# Designing a minibinder against a DUF5753 domain: a mutation-by-mutation account

A histidine on one of the target's helices was the most distinctive residue of this site, sitting beside a hydrophobic patch that ran across the neighboring strands. The target was a DUF5753 domain-containing protein from Actinosynnema sp. ALI-1.44, and the binder was an 84-residue helical minibinder. All structures and outcomes described here were computed, and none came from an experiment.

Target sequence: MVLRKRNPLHIHTLIDEAALRRIIGTRAVMVDQLDHLVEMAKMANVTIQVLPLDLCTPGPYSGTMILLSYPESDEPDSAYVESMAGGETIGDDAVVATLSNVWEDIAAAAPSPQKSIKAIKAIRGEHAGR

Starting binder: GSEWEEERKEHKEEFKEILEEIEKKGDPDSPEIKEMRALASDEDTDDAQLKRILEALLRLAFLQPDVLPIAFPFIKKLIKFLAS

Modelled complex:
Amino acid sequence: MVLRKRNPLHIHTLIDEAALRRIIGTRAVMVDQLDHLVEMAKMANVTIQVLPLDLCTPGPYSGTMILLSYPESDEPDSAYVESMAGGETIGDDAVVATLSNVWEDIAAAAPSPQKSIKAIKAIRGEHAGR
Amino acid sequence: GSEWEEERKEHKEEFKEILEEIEKKGDPDSPEIKEMRALASDEDTDDAQLKRILEALLRLAFLQPDVLPIAFPFIKKLIKFLAS
């Protein structure tokens, strides 16, 4: 019998630096959140990149953007864009499709995953010191 | 069913347990939790369903970080399962 893998999932997260600095709850809550992001980034199927405050990105994108893909199959990718509009559902399929069309350009312009993890740890240290 | 089918069912059951705890601490009227309730009531247990559950939990990581400690061990399990 041949060993078979399922279609392995890959997760690519683009996180606005502002979202890492904005305090939700307490600074201790933010530290815990950032520690979880660092832990998640250690997983082979997870890529995390931080979008620096000075990065020019196309379109009206803010917050956290998540791309889920199955690179070894024909299953369609899905993208999620977190909005600062509060409790409203992000239901505009045209916005999600537009982000998917420019995803590679944004990711190429952002710091590498290694540099991004260093940035997350630095911001975590700022929250922990205050 | 296959070993993966049984594991999917176990993950779905764990999700339902986690959601009950999330609802006690989080904002039950929030869109994230409403979406998770709909996913929990869906009878499907395929990978597409588990992917949608993971998407909702990842959004929770930023929108309601007070409940993240409840969800995070399950998020890790689900990521590993869907990547394997």

The starting design met the target mainly through helices 3 and 4, with a little help from helix 1. Each trial mutated the best design so far, called the incumbent, and was compared with it. Mutations always refer to the binder.

## 1. D47A

D47A was expected to leave affinity about unchanged, so the starting design remained the incumbent. Asp47, in helix 3, only grazed target Arg6, and alanine made no consistent contact. The acid was apparently too peripheral to matter. A hydrogen bond also appeared between binder Lys51 and the backbone of target Pro76, without evident benefit.

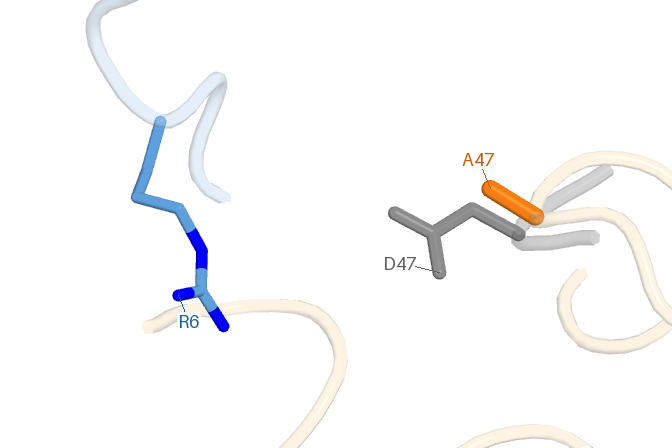
D47A near target Arg6, with the old side chain in gray, the new one in orange and target residues in blue. Throughout, dashed lines are the polar contacts of just the one model drawn; the discussion ignores those that don't recur across predictions.

## 2. F81S

The calculation was indifferent to F81S, and it was not kept. Phe81, in helix 4, rested against target Arg6 and hydrogen-bonded to it through the binder's backbone. Serine gave up the packing but retained the bond, suggesting that the ring contributed little.

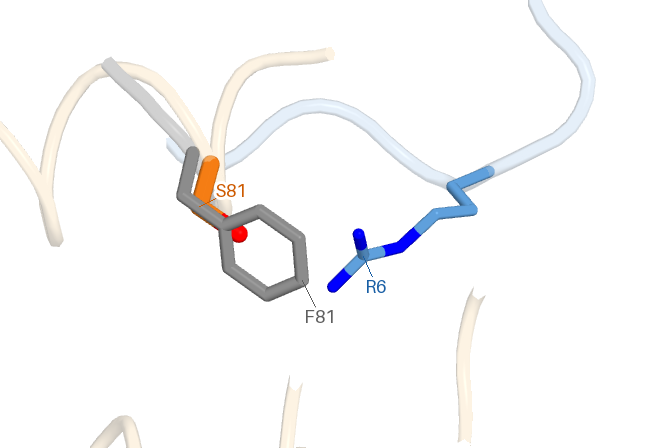
F81S beside target Arg6.

## 3. F72D

F72D was expected to reduce affinity and was dropped. Phe72, in helix 4, lay against His36 and Glu39 on a target helix. The variant could not be placed reliably, so its contacts were unknown. Aspartate would remove a broad nonpolar surface and bring a negative charge near target Glu39, either of which could be costly.

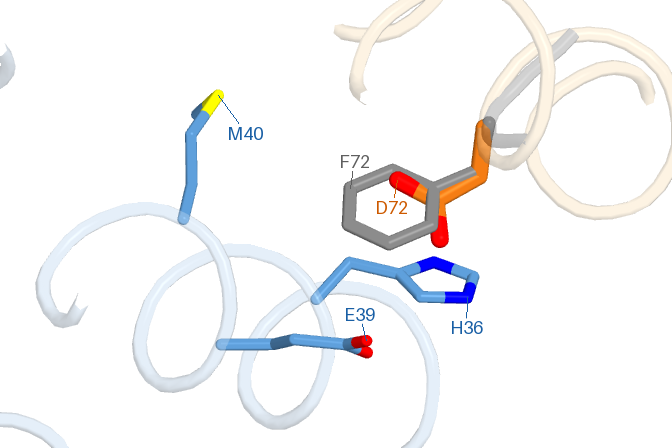
F72D laid onto the earlier design's pose, with target His36, Glu39 and Met40.

## 4. R59L/A83L/S84E

The calculation disfavored R59L/A83L/S84E, and the incumbent stood. Arg59, in helix 3, had lain against target Tyr80. At the binder's C-terminus, Ala83 had touched target Asn45 and Ser84 had hydrogen-bonded to target Arg6. With three changes and no dependable model of the new complex, the loss could not be assigned to any one of them.

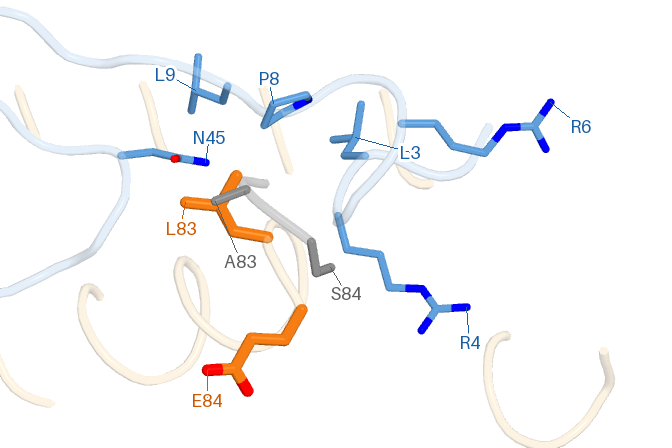
A83L and S84E near target Arg6, Leu9 and Asn45.

## 5. F72M

F72M was also expected to reduce affinity and was set aside. Again the binding mode was uncertain. Methionine is hydrophobic and uncharged, so charge repulsion could not be the whole story at this position. A flexible chain was probably a poor substitute for a flat, rigid ring against target His36 and Glu39.

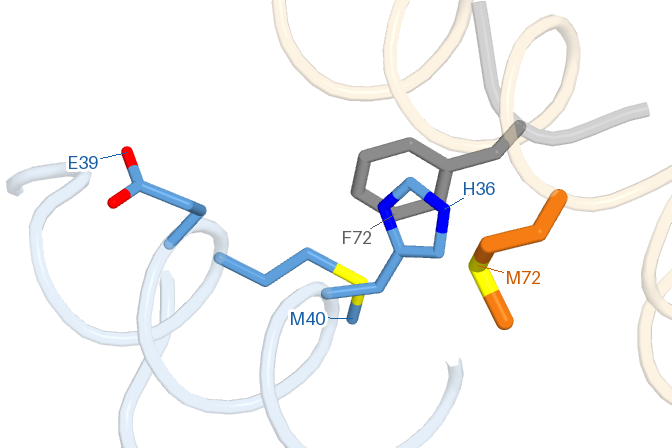
F72M beside target His36, Glu39 and Met40.

## 6. L82M

Predicted affinity hardly moved with L82M, and the incumbent kept its leucine. Leu82, near the end of helix 4, made a backbone-to-backbone hydrogen bond with target Leu9 and also nestled against that residue. Methionine preserved both interactions, as might be expected of a nonpolar side chain of similar size.

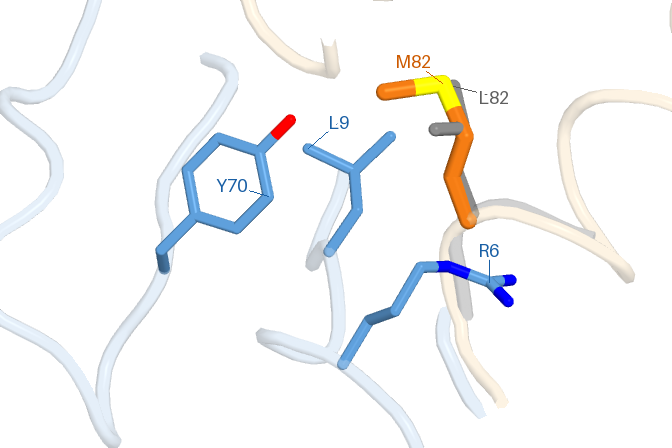
L82M with target Arg6, Leu9 and Tyr70.

## 7. R59A/F72Y/F81I

R59A/F72Y/F81I was disfavored by the calculation and discarded. The original residues had contacted target Tyr80, the His36 and Glu39 pair, and Arg6, respectively, but the variant gave no trustworthy pose. The earlier results made position 72 a likelier culprit than position 81. Still, binder Arg59 was removed too, so this was no clean test of tyrosine.

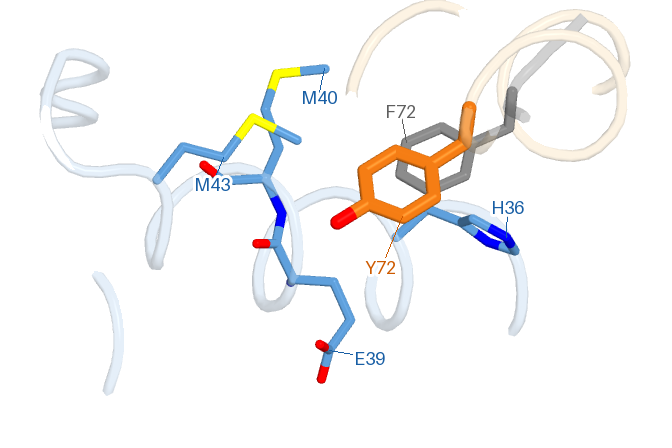
F72Y among target His36, Glu39, Met40 and Met43.

## 8. A48V/L58F/R59F

Affinity was expected to fall with A48V/L58F/R59F, which was not adopted. All three positions lay in helix 3. Ala48 had only brushed target Glu75, Leu58 had sat among target Ile11, Met40 and Ile66, and Arg59 had met target Tyr80. Two new rings might have crowded the interface, but without a credible pose that remained a guess.

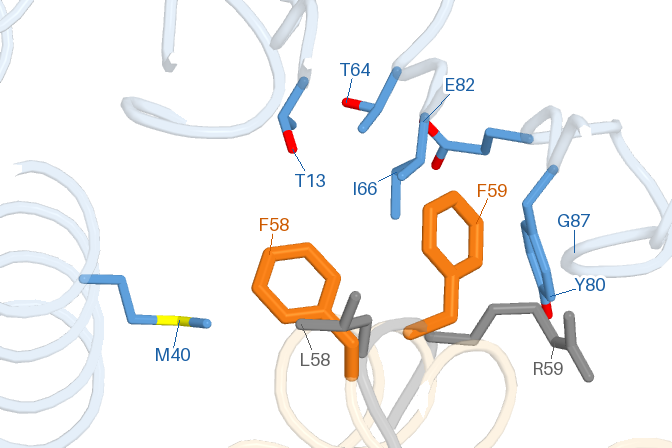
L58F and R59F near target Met40, Ile66 and Tyr80.

## 9. R8L

R8L came out neutral in the calculation and was not carried forward. Arg8, in helix 1, made marginal contact with target Arg6, and leucine made no lasting contact. Removing one of two nearby positive charges might have been helpful, but this position seemed too far out on the rim.

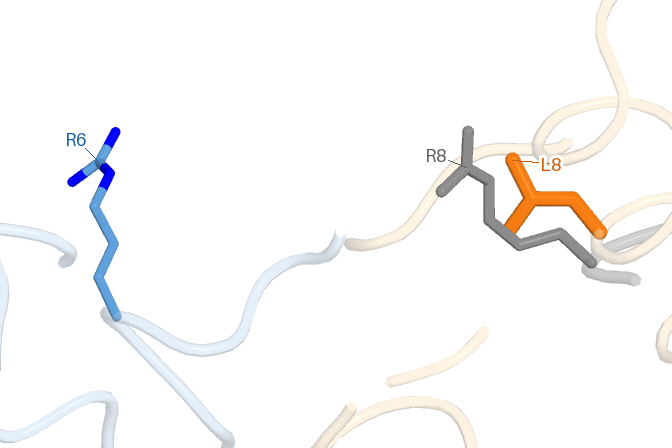
R8L near target Arg6.

## 10. E55L

E55L was expected to enhance affinity greatly and became the new incumbent. Glu55, in helix 3, had touched target Leu68 and hydrogen-bonded to target Ser78. Leucine lost that bond but fitted against target Ile66, Leu68, Ser78, Ala79 and Tyr80, and binder Leu54 gained contact with target Leu68.

These strand residues formed a largely nonpolar surface. The likely explanation was that one hydrogen bond had been poor compensation for pulling a carboxylate out of water, whereas leucine could cover the patch without that penalty. The bond from binder Lys51 to target Pro76 appeared too, but it had also turned up in the neutral trials.

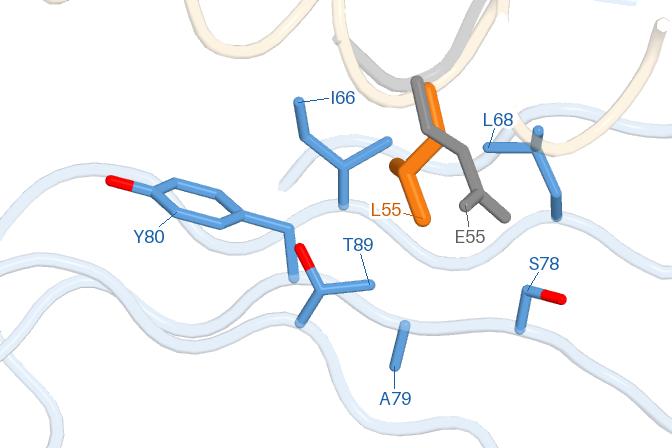
E55L against target Ile66, Leu68, Ser78, Ala79 and Tyr80.

## 11. F72N

The calculation strongly disfavored F72N, so the E55L design stayed in place. In that design, Phe72 spanned target His36, Glu39 and Met40. Asparagine touched and hydrogen-bonded to His36 but no longer reached the other two, and a new contact from binder Ile75 to His36 did not make up the difference. Together with aspartate and methionine, this suggested that the site needed the ring's breadth and shape.

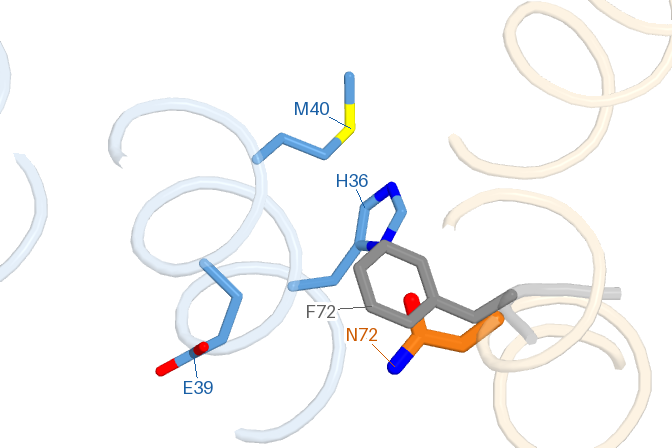
F72N with target His36, Glu39 and Met40.

## 12. K51S/L63K/S84N

K51S/L63K/S84N was favored by the calculation, and all three mutations joined E55L in the incumbent. Lys51, in helix 3, had touched target Leu68 and Tyr70 and hydrogen-bonded to target Pro76 and Ser78. Serine replaced all this with a hydrogen bond to Tyr70. Leu63, in the same helix, had only skimmed target Ile24, Tyr80 and Glu82, whereas lysine formed a salt bridge with Glu82.

Asn84 turned a faint contact with target Arg6 into a backbone hydrogen bond, and binder Glu35 gained a hydrogen bond to target Thr89. The salt bridge was an attractive explanation, but none of the three mutations was tested alone.

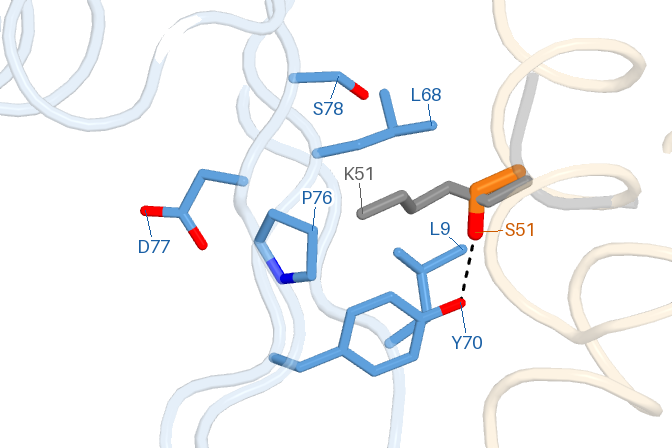
K51S near target Leu68, Tyr70, Pro76 and Ser78.

## 13. E35H/L58T/A61V

E35H/L58T/A61V was expected to reduce affinity and was rejected. In helix 2, His35 traded the hydrogen bond to target Thr89 for contact with target Ile90. In helix 3, Thr58 kept target Ile66 but lost Ile11 and Met40, while Val61 retained the backbone hydrogen bond to target Gln33.

Contacts at the binder's termini shifted, binder Pro65 lost target Gln33, and the salt bridge from binder Lys63 to target Glu82 disappeared. A small, polar threonine in a hydrophobic hollow was a plausible cause, though it was not isolated.

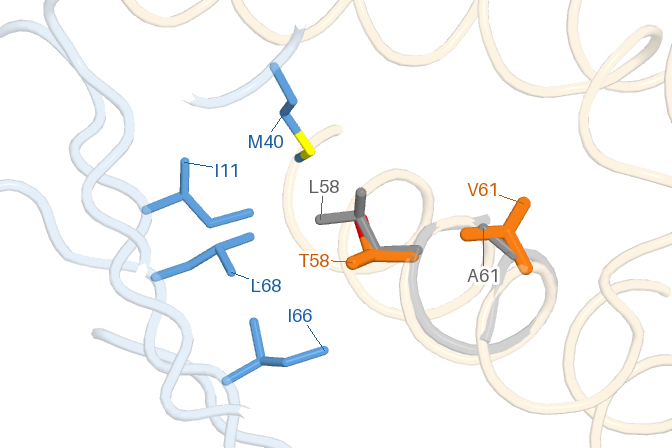
L58T and A61V with target Ile11, Met40, Ile66 and Leu68.

## 14. W4E

No appreciable change in affinity was predicted for W4E, so tryptophan stayed. Trp4, in helix 1, leaned on target Arg6. Glutamate kept that contact and added a salt bridge. Near the target's basic N-terminus, a charge pair probably exposed to water seemed worth about as much as the aromatic contact it replaced.

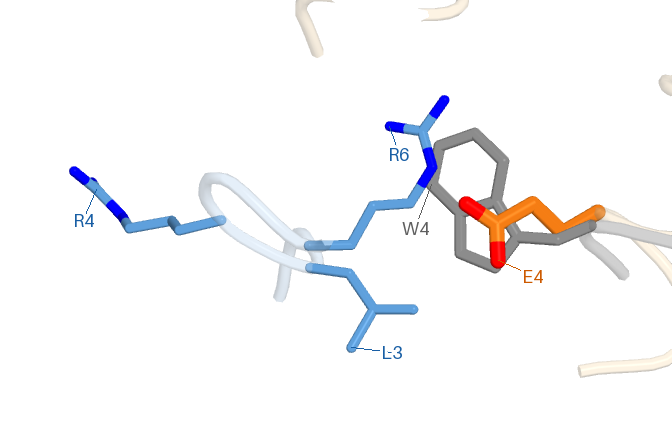
W4E beside target Leu3, Arg4 and Arg6.

## 15. L68S

L68S was disfavored by the calculation and left behind. Binder Leu68, in helix 4, had lain across target Gln33 and His36. Serine offered only a hydrogen bond to Gln33, and binder Pro65 and Asp66 both lost contact with target Val29. Although Gln33 and His36 are polar, they apparently were better served by nonpolar bulk, which may also have steadied the start of helix 4.

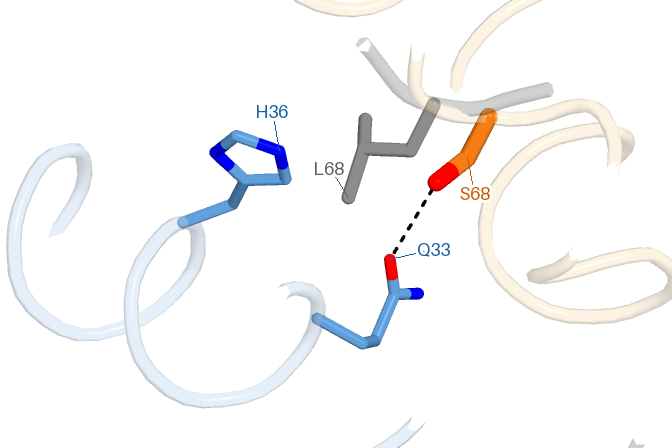
L68S with target Gln33 and His36.

## 16. E35D/L55P/L82I

A large drop in affinity was expected for E35D/L55P/L82I, and the incumbent was retained. The mutations touched the hydrogen bond to target Thr89, the nonpolar strand patch and the contact with target Leu9, respectively. No reliable complex emerged. Proline was the leading suspect, since it would remove the valuable Leu55 and interrupt the backbone hydrogen bonding of helix 3, but the other two changes could not be cleared.

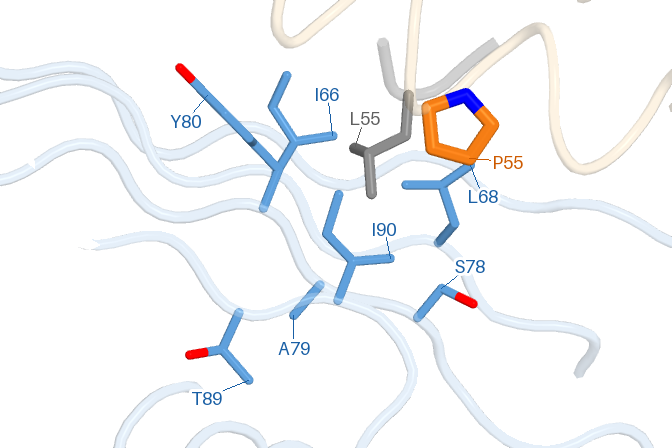
L55P over target Ile66, Leu68, Ser78, Ala79 and Tyr80.

## 17. R59E

The calculation disfavored R59E, so arginine remained. Arg59 contacted target Tyr80 and Gly87, while glutamate reached only Tyr80. The salt bridge between binder Lys63 and target Glu82 was also lost. An acid one helical turn from Lys63 may have competed for it or repelled Glu82. The earlier leucine, alanine and phenylalanine variants were consistent with a preference for a long basic side chain here, although each carried other mutations.

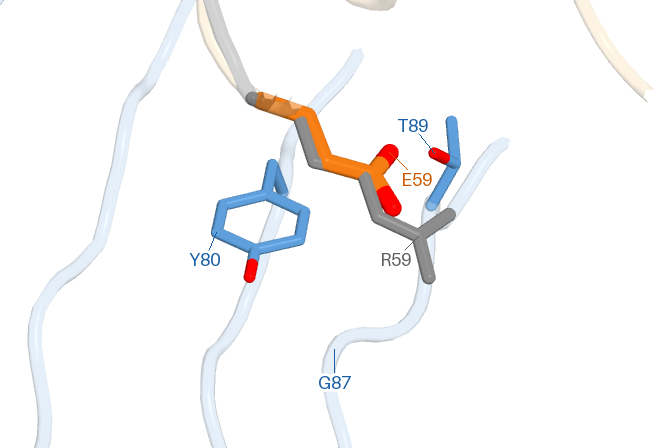
R59E near target Tyr80, Gly87 and Thr89.

## 18. L82F

L82F was expected to enhance affinity and took over as the incumbent. Like leucine and methionine, Phe82 lay against target Leu9 and kept the backbone-to-backbone hydrogen bond. Contact with target Ile11 passed from binder Leu58 to binder Leu54. The larger ring may have covered Leu9 more fully, but the contacts did not clearly explain the gain.

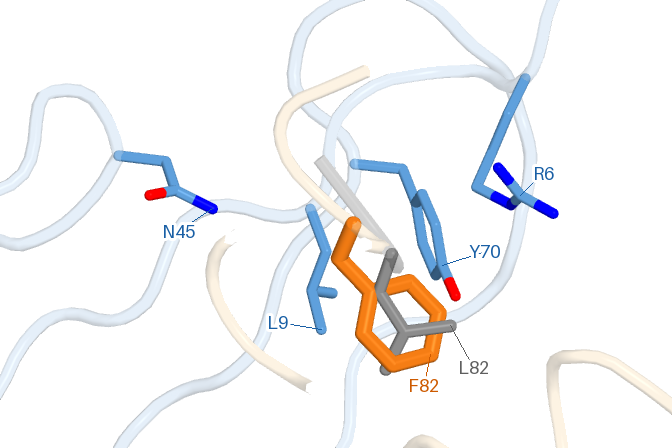
L82F with target Arg6, Leu9, Asn45 and Tyr70.

## The best design and what the target wanted

The best design carried K51S/E55L/L63K/L82F/S84N. It was strongly favored over the starting design by the calculation, and its interface was modelled with confidence.

Final binder: GSEWEEERKEHKEEFKEILEEIEKKGDPDSPEIKEMRALASDEDTDDAQLSRILLALLRLAFKQPDVLPIAFPFIKKLIKFFAN

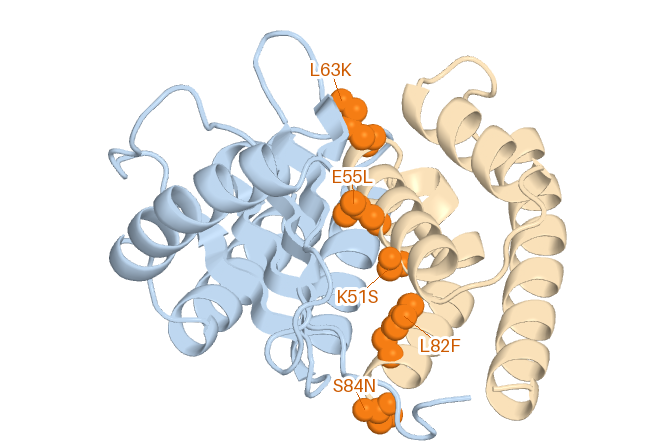
The whole final complex, with the target in pale blue, the binder in pale orange and the side chains that differ from the start as orange spheres.

The predictions favored a continuous nonpolar face on binder helices 3 and 4. On helix 3, that meant leucine at position 55 over target Ile66, Leu68 and Tyr80, with Leu58 against target Met40 and Ile66. On helix 4, it meant Leu68 and Phe72 along the target helix bearing His36, and phenylalanine at position 82 beside target Leu9. Binder Phe62, against target Ile15, Leu37 and Thr64, and binder Ile79, against target Ile11, Met43 and Val46, also belonged to this face, although neither was mutated.

Around that core, the predictions favored keeping binder Arg59 by target Tyr80. Binder Lys63 paired with target Glu82 and binder Lys76 with target Glu39, though neither pair was tested separately. Binder positions 4, 8, 47 and 81, all near target Arg6, tolerated the substitutions tried singly and offered no gain.

The changes to avoid were an acid at position 55 or 59, a small polar residue at 68, and loss of the ring at 72. With less certainty, the same went for proline at 55 and for threonine or phenylalanine at 58. At positions 55, 68 and 72 alike, the predictions preferred broad hydrophobic contact to a single side-chain hydrogen bond.